Nanobody substitutions against Acinetobacter TonB

The surface this nanobody covers on the energy transducer TonB consists mostly of strands, with some adjoining loops, and mixes nonpolar, aromatic and charged side chains. All structures and binding effects here are computed, and none has been checked by experiment.

Target: MLKNLIIFTLFFSLIGCATTKNEIFLDRILGLKTKSILYNGKEYNYIDKGGISFNPWLQLPTIKYDHTLLGNKSSSLIALILIDTEGKVEKVEIVKSSGFTEIDNATIEQVVNTAKSKVWTIKGKPIRFATYQKFVFYPF

Starting nanobody: EVQLVESGGGLVQAGGSLGLSCSASGLNFRYSTNGWYRQAPGKQREFVARIEVDGSTNYADTVKGRFTISRDNAKNTVYLQMNSLKPEDTAVYYCSSKIGNLDSYWGQGTLVTVSS

Co-folded model of the target and the binder:
Amino acid sequence: MLKNLIIFTLFFSLIGCATTKNEIFLDRILGLKTKSILYNGKEYNYIDKGGISFNPWLQLPTIKYDHTLLGNKSSSLIALILIDTEGKVEKVEIVKSSGFTEIDNATIEQVVNTAKSKVWTIKGKPIRFATYQKFVFYPF
Amino acid sequence: EVQLVESGGGLVQAGGSLGLSCSASGLNFRYSTNGWYRQAPGKQREFVARIEVDGSTNYADTVKGRFTISRDNAKNTVYLQMNSLKPEDTAVYYCSSKIGNLDSYWGQGTLVTVSS
């Protein structure tokens, strides 16, 4: 076996092991530090340091909003999205408001209704996961 | 619009105590990392204390055992209790908040003066 082929095989195995089309293996993502938080007595894992380079969503969040509220300026919010063991969005908490109650409320409702995550796992077991998501709203 | 507002600064004698608070609008401290930094005249801003989302705390070596950071999630307020104050603690104290690896926010600062 050629030395270069072995190196390529190991490299692909490491890159390919952190996710499948339906699952995320949190324990296989290099460079992450994780912690947990409690929400209504349930424990959720979250990424404390580092990040991910892949799309965790099976269904992307889709938010319809009244763009005329923004005038001529973009706005943003940051939500904490609580994901259950089946990849369902269980709760959305606004961490940083858009500055518009209507947009914040639309985000809470529509992310719950439209988004689906891949299932997060540790050592093959599904876990609850909390993720920060920034949303940007444009006036056009 | 996010606003962080510090209060509680003032003049205090060496050996005394002072409590700082930081309130926020537009931002939920429960799900952010909150901290205190300070800047003495002519010096760089330096870390003082931090409280994480899970409630764990960290302190600069120069303040350990004298300063305590805490957070009241119901009041959306972060506190810095400062005891055994020294003239070297004289600085403008800034509240900060960091949301994951995304955004960071700062207050305008509150002056603490510790007289000899």
């Amino acid at each position: 076996m050629l030395k270069n082929l072995i190196i390529f095989t190991l490299f692909f195995s490491l890159i390919g092991c952190a996710t499948t089309k339906n699952e995320i293996f949190l324990d296989r993502i290099l460079g992450l530090k994780t912690k947990s938080i409690l929400y209504n007595g349930k424990e959720y894992n979250y990424i404390d340091k580092g990040g991910i380079s892949f799309n965790p969503w099976l269904q992307l969040p889709t938010i319809k909003y009244d763009h005329t509220l923004l005038g001529n300026k973009s706005s943003s919010l940051i939500a904490l999205i609580l994901i259950d063991t089946e990849g369902k969005v269980e709760k959305v908490e606004i961490v940083k408001s858009s500055g518009f109650t209507e947009i914040d409320n639309a985000t809470i409702e529509q992310v719950v209704n439209t988004a689906k995550s891949k299932v997060w796992t540790i050592k093959g077991k599904p876990i609850r996961f909390a993720t920060y998501q920034k949303f940007v709203f444009y006036p056009f | 619009e996010v606003q962080l507002v510090e209060s509680g600064g003032g003049l205090v004698q060496a050996g005394g105590s002072l409590g700082l608070s930081c309130s926020a609008s537009g931002l939920n401290f429960r799900y952010s990392t909150n901290g205190w930094y300070r800047q003495a005249p002519g010096k760089q801003r330096e870390f003082v204390a931090r409280i994480e989302v899970d409630g764990s705390t960290n302190y600069a070596d120069t303040v350990k055992g004298r300063f305590t950071i805490s957070r009241d999630n119901a009041k959306n307020t972060v506190y810095l209790q400062m005891n055994s104050l020294k003239p070297e603690d004289t600085a403008v104290y800034y509240c900060s908040s960091k949301i994951g690896n995304l955004d960071s926010y700062w207050g305008q600062g509150t002056l603490v003066t510790v007289s000899s």

Numbering runs sequentially along each chain, not by an antibody scheme. Substitutions are always in the binder, and each mutant is built from and compared with the best design so far.

Problem: What do Y31->N in CDR1 and Y105->S in CDR3 do to the starting design?

Solution: The predicted effect is strongly negative, with no reliable pose. Binder Y31 originally rests against target L80, E93 and V95, and binder Y105 against target K96. Small polar replacements probably cover these surfaces poorly.

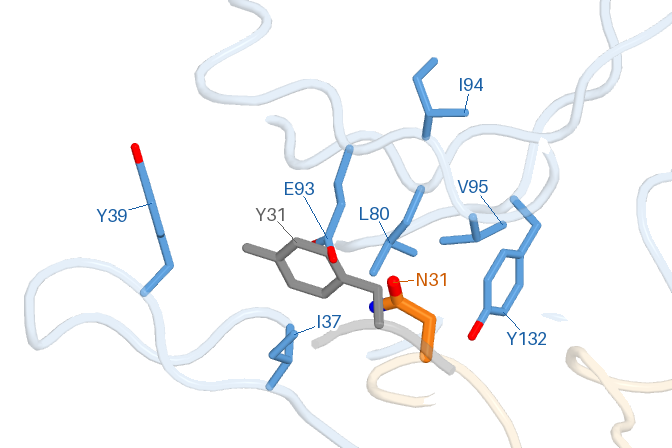
Y31->N near target L80, E93 and V95, with the old side chain gray, the new one orange and target residues blue. The close-ups each come from a single predicted structure, whose polar contacts are dashed; the description keeps to bonds found in a majority of the models.

Problem: What happens with Y31->K and, in CDR3, D103->F?

Solution: This mutant is expected to be a much weaker binder, and its placement is uncertain. Lysine brings charge to a largely nonpolar patch, while phenylalanine cannot keep the salt bridge from binder D103 to target K134. Either could be responsible.

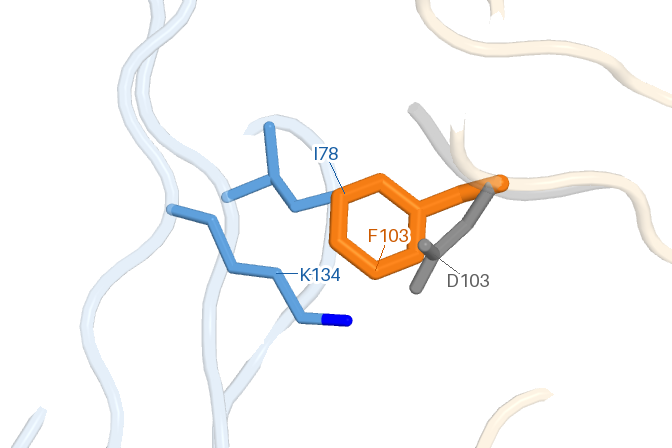
D103->F, overlaid on the earlier pose, with target I78 and K134.

Problem: How does the CDR3 pair K98->R and D103->E fare?

Solution: The predicted effect is positive, and both substitutions carry forward. Binder E103 keeps contact with target I78 and bridges to K96 as well as K134, plausibly through its longer reach. Binder R98 grazes target D48, where lysine had no steady partner, and binder D54 loses its salt bridge to target K35.

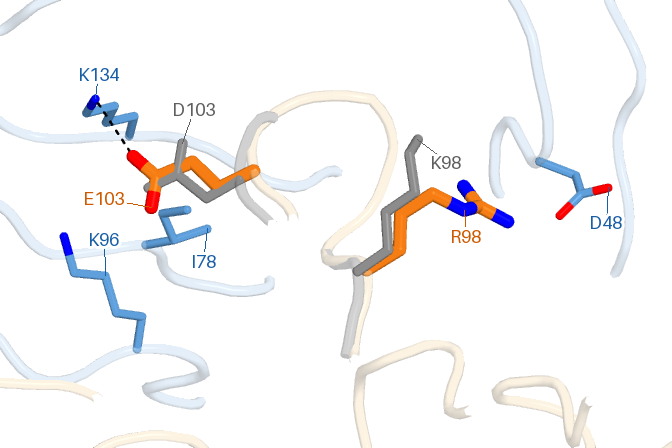
D103->E and K98->R with target D48, I78, K96 and K134.

Problem: What follows from R30->G in CDR1 and V53->S in CDR2?

Solution: Much weaker binding is predicted, without a dependable pose. Serine gives up the nonpolar bulk that binder V53 sets against target I37. Binder R30 has no steady contact to lose, but glycine may loosen its loop.

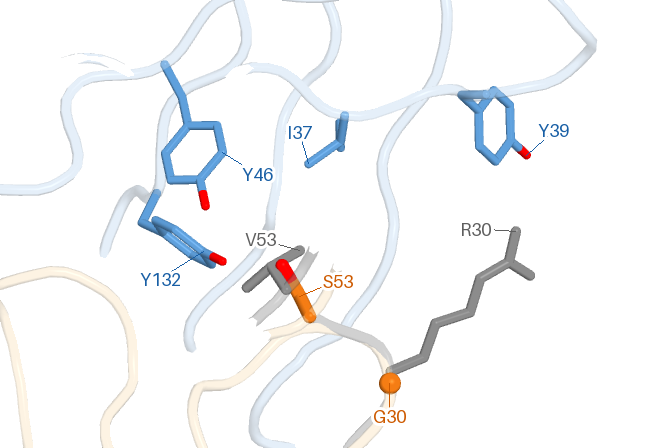
V53->S and R30->G with target I37, Y39, Y46 and Y132.

Problem: What about Y31->F with V53->I?

Solution: This mutant is expected to be a stronger binder and becomes the best design so far. Binder F31 keeps tyrosine's contacts, including the backbone hydrogen bond to target Y132, and adds target Y39. Binder I53 extends beyond target I37 to Y46. Fuller nonpolar packing may explain the gain, though the credit cannot be divided.

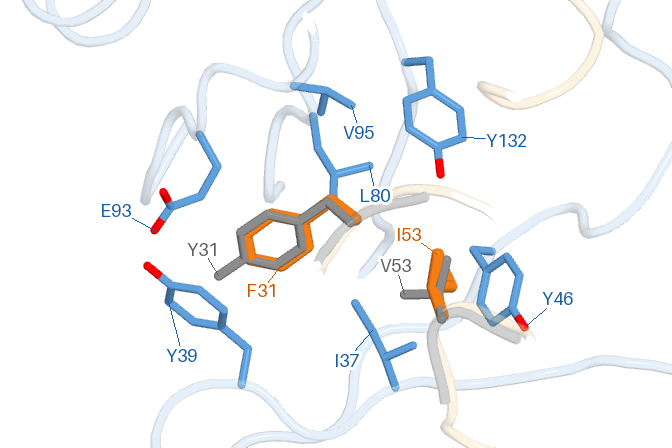
Y31->F and V53->I with target I37, Y39, Y46, L80 and V95.

Problem: How do F31->I and Y105->E change the prediction?

Solution: The predicted effect is negative. Binder I31 retains target L80 and V95 but loses Y39 and E93. Binder E105 turns a glancing contact with target K96 into a salt bridge, and binder R30 and E52 gain bridges to target E93 and K35, respectively. These apparently cannot make up for the ring.

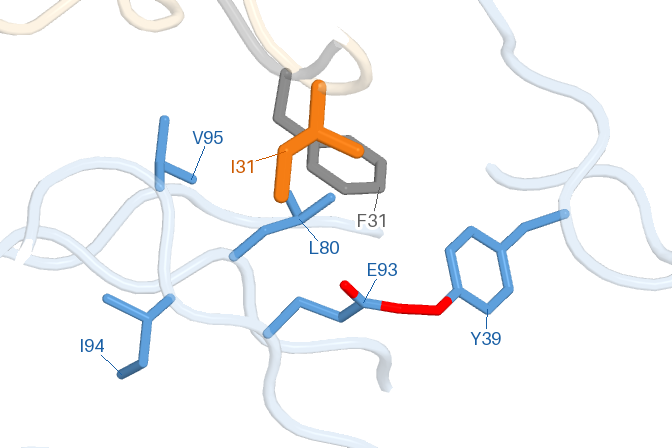
F31->I with target Y39, L80, E93 and V95.

Problem: What is expected of F31->P with I53->L?

Solution: It is expected to be a far weaker binder, and no convincing complex emerges. Proline removes the ring and constrains the CDR1 backbone, which may disturb the hydrogen bond to target Y132. Leucine's different branching might also fit target I37 and Y46 less well.

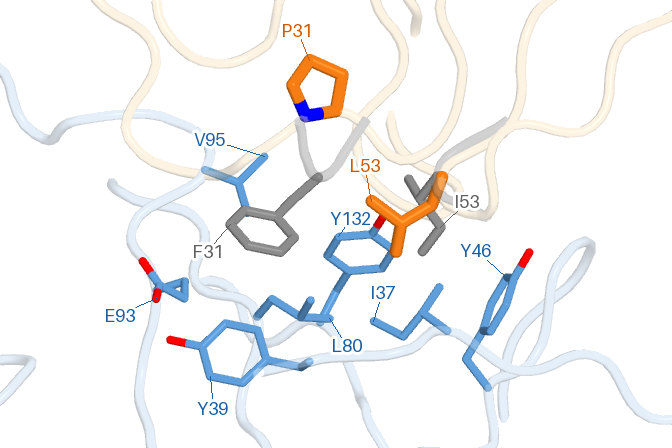
F31->P and I53->L, overlaid on the earlier pose, with target I37, Y46, L80 and Y132.

Problem: What comes of G26->R in CDR1 and I99->L in CDR3?

Solution: Predicted binding is essentially unchanged, and neither substitution is kept. Binder R26 preserves the backbone hydrogen bond to target S97 and adds contacts with target S97 and G99, but approaches the like-charged K96. Binder L99 holds target I78 and V95 while losing Y132. Gains and losses may cancel.

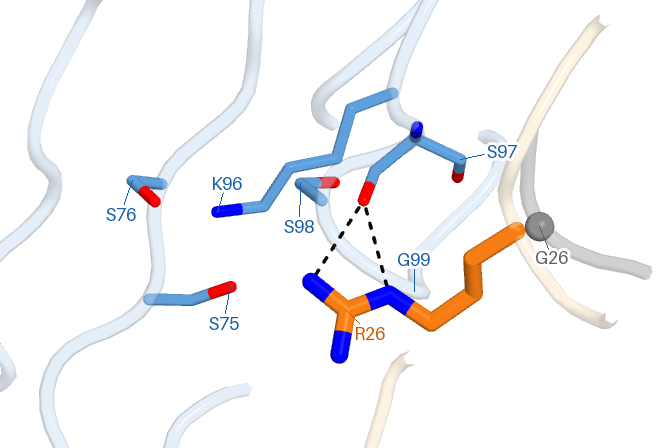
G26->R with target K96, S97, S98 and G99.

Problem: How does D54->E in CDR2 work with E103->L?

Solution: The predicted effect is strongly negative. Binder E54 forms a salt bridge with target K35 and a hydrogen bond with Y46, which aspartate only skims. Binder L103 still meets target I78 but cannot pair with K96 or K134, probably the greater cost.

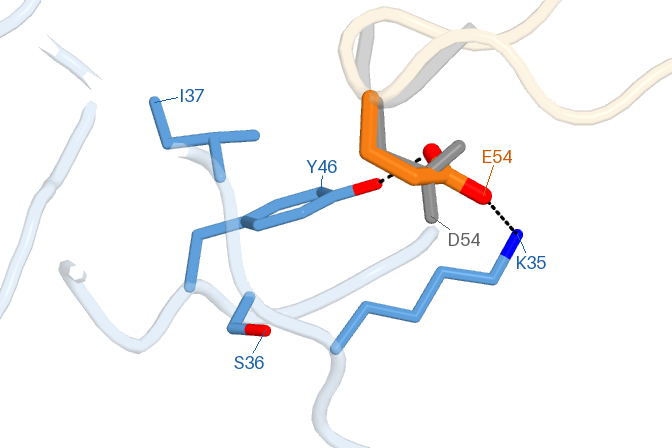
D54->E with target K35, S36, I37 and Y46.

Problem: What results from the CDR1 pair G26->I and F31->K?

Solution: Binding is predicted to be far weaker, with no trustworthy pose. Lysine replaces the ring lying across target Y39, L80 and V95. Branched isoleucine could also strain the binder backbone where G26 bonds to target S97.

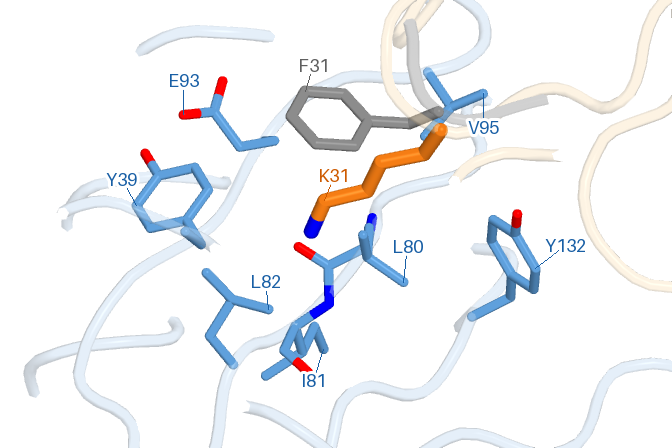
F31->K, overlaid on the earlier pose, with target Y39, L80, E93 and V95.

Problem: Where do R30->I and I53->F lead?

Solution: The mutant is expected to be a weaker binder. Binder F53 reaches target L80 and Y132 in addition to I37 and Y46, while binder I30 loses arginine's faint touch on target Y39. The contacts do not explain the decline.

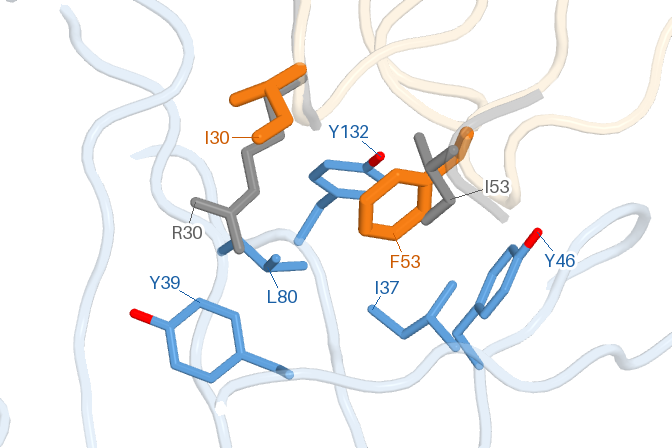
I53->F and R30->I with target I37, Y39, Y46, L80 and Y132.

Problem: What is the effect of L27->F in CDR1 with Y105->R?

Solution: It is predicted to be strongly negative. Binder F27 leans on target K96, which leucine only brushes, but binder R105 puts a positive charge beside that lysine. Binder E103 also loses its bridge to target K134. Disrupted charge pairing is a plausible cause.

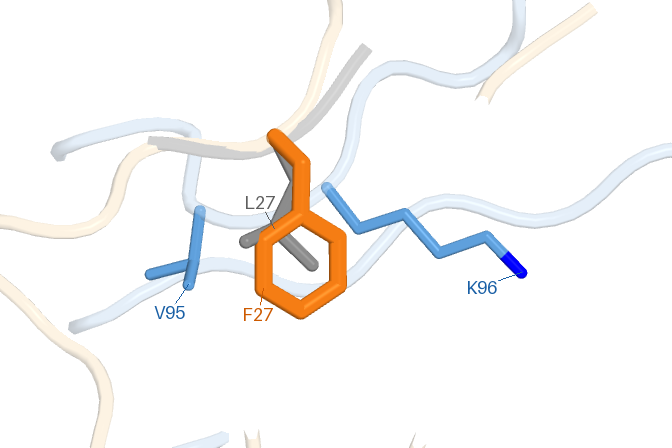
L27->F with target V95 and K96.

Problem: How does CDR2 respond to E52->D and D54->W?

Solution: A weaker binder is expected. Binder D52 trades an unfavorable approach to target D48 for a salt bridge with K35. Binder W54 lies against target K35, S36, I37 and Y46, all only grazed before. These apparent gains leave the result unexplained.

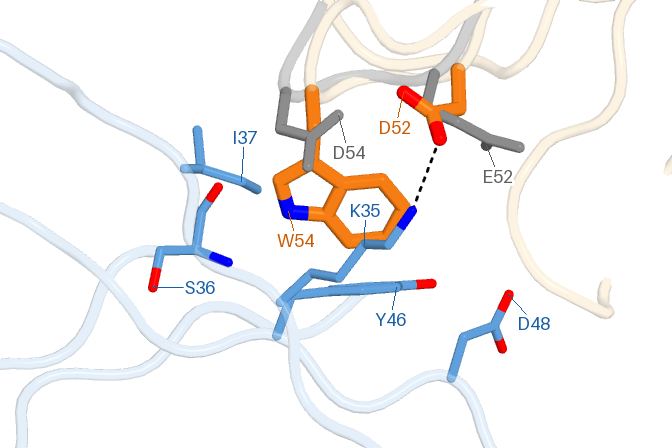
D54->W and E52->D with target K35, S36, I37, Y46 and D48.

Problem: What if F31->I accompanies L102->V in CDR3?

Solution: The predicted effect is negative. Binder I31 again loses target Y39 and E93. Binder V102 keeps target I78 and adds K134, but binder E103 loses its bridge to target K96. Both losses may matter, despite a new bridge from binder R30 to target E93.

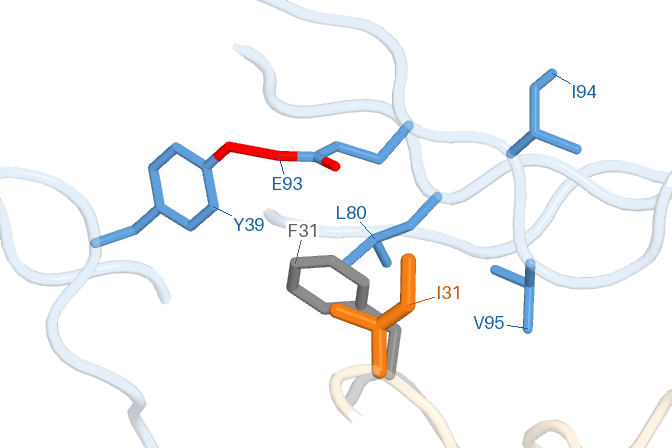
F31->I with target Y39, L80, E93 and V95.

Problem: How does F31->K fare with S56->P in CDR2?

Solution: This is expected to be a much weaker binder, and its pose is unresolved. Binder S56 has only a slight contact with target K35 to lose, though proline could distort the loop. Every mutant with lysine at binder position 31 fares similarly, which casts suspicion on that residue.

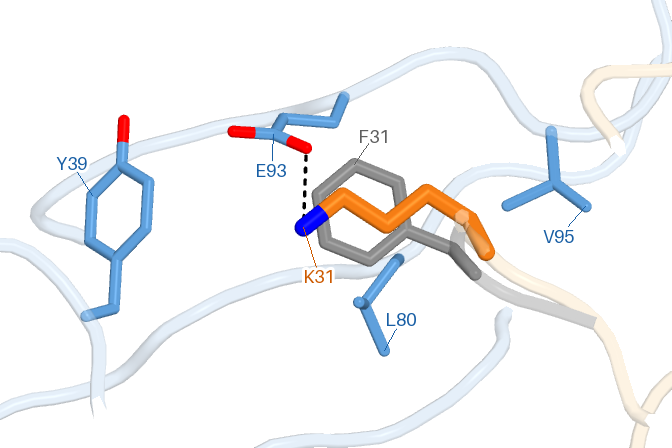
F31->K with target Y39, L80, E93 and V95.

Problem: What happens when G26->R is combined with F31->R?

Solution: The predicted effect is strongly negative. Binder R31 loses target Y39 but forms a salt bridge with E93, as does binder R30. Binder R26 again contacts target S97 and G99 while nearing K96. Since G26->R appeared earlier in a neutral pair, replacing the ring with a charge is the likelier cause.

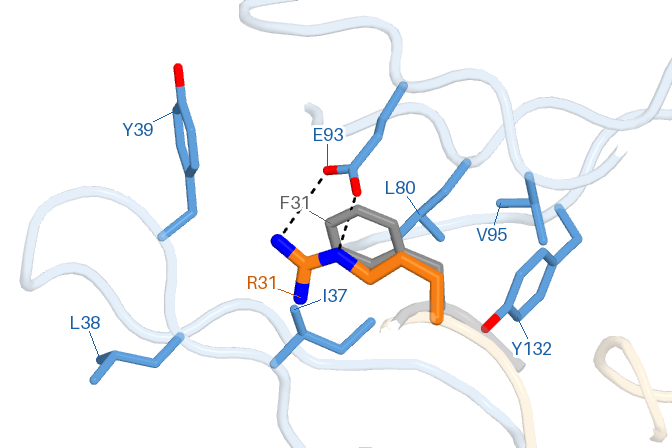
F31->R with target Y39, L80, E93, V95 and Y132.

The best design overall carries Y31->F, V53->I, K98->R and D103->E. It has a confidently modeled interface and is expected to be a much stronger binder than the starting nanobody.

Final nanobody: EVQLVESGGGLVQAGGSLGLSCSASGLNFRFSTNGWYRQAPGKQREFVARIEIDGSTNYADTVKGRFTISRDNAKNTVYLQMNSLKPEDTAVYYCSSRIGNLESYWGQGTLVTVSS

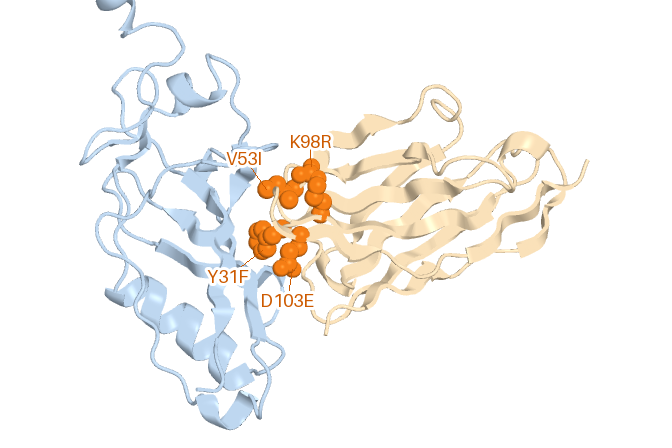
The final complex, with the target pale blue, the binder pale orange and the substituted side chains as orange spheres.

Because substitutions come in pairs, each position's preference is an inference. The predictions favor an aromatic ring at binder position 31, over target Y39, L80 and V95, and isoleucine at binder position 53, against target I37 and Y46. They also favor glutamate at binder position 103, reaching target K96 and K134. Binder I99 and L102 supply nonpolar cover for target I78, while binder G26 and N28 make backbone hydrogen bonds to target S97 and V95, respectively.

The predictions argue against charged, small polar or proline residues at binder position 31, against losing the acid at 103, and against a positive charge at 105. Extra bulk in CDR2 or added salt bridges elsewhere do not by themselves ensure stronger predicted binding.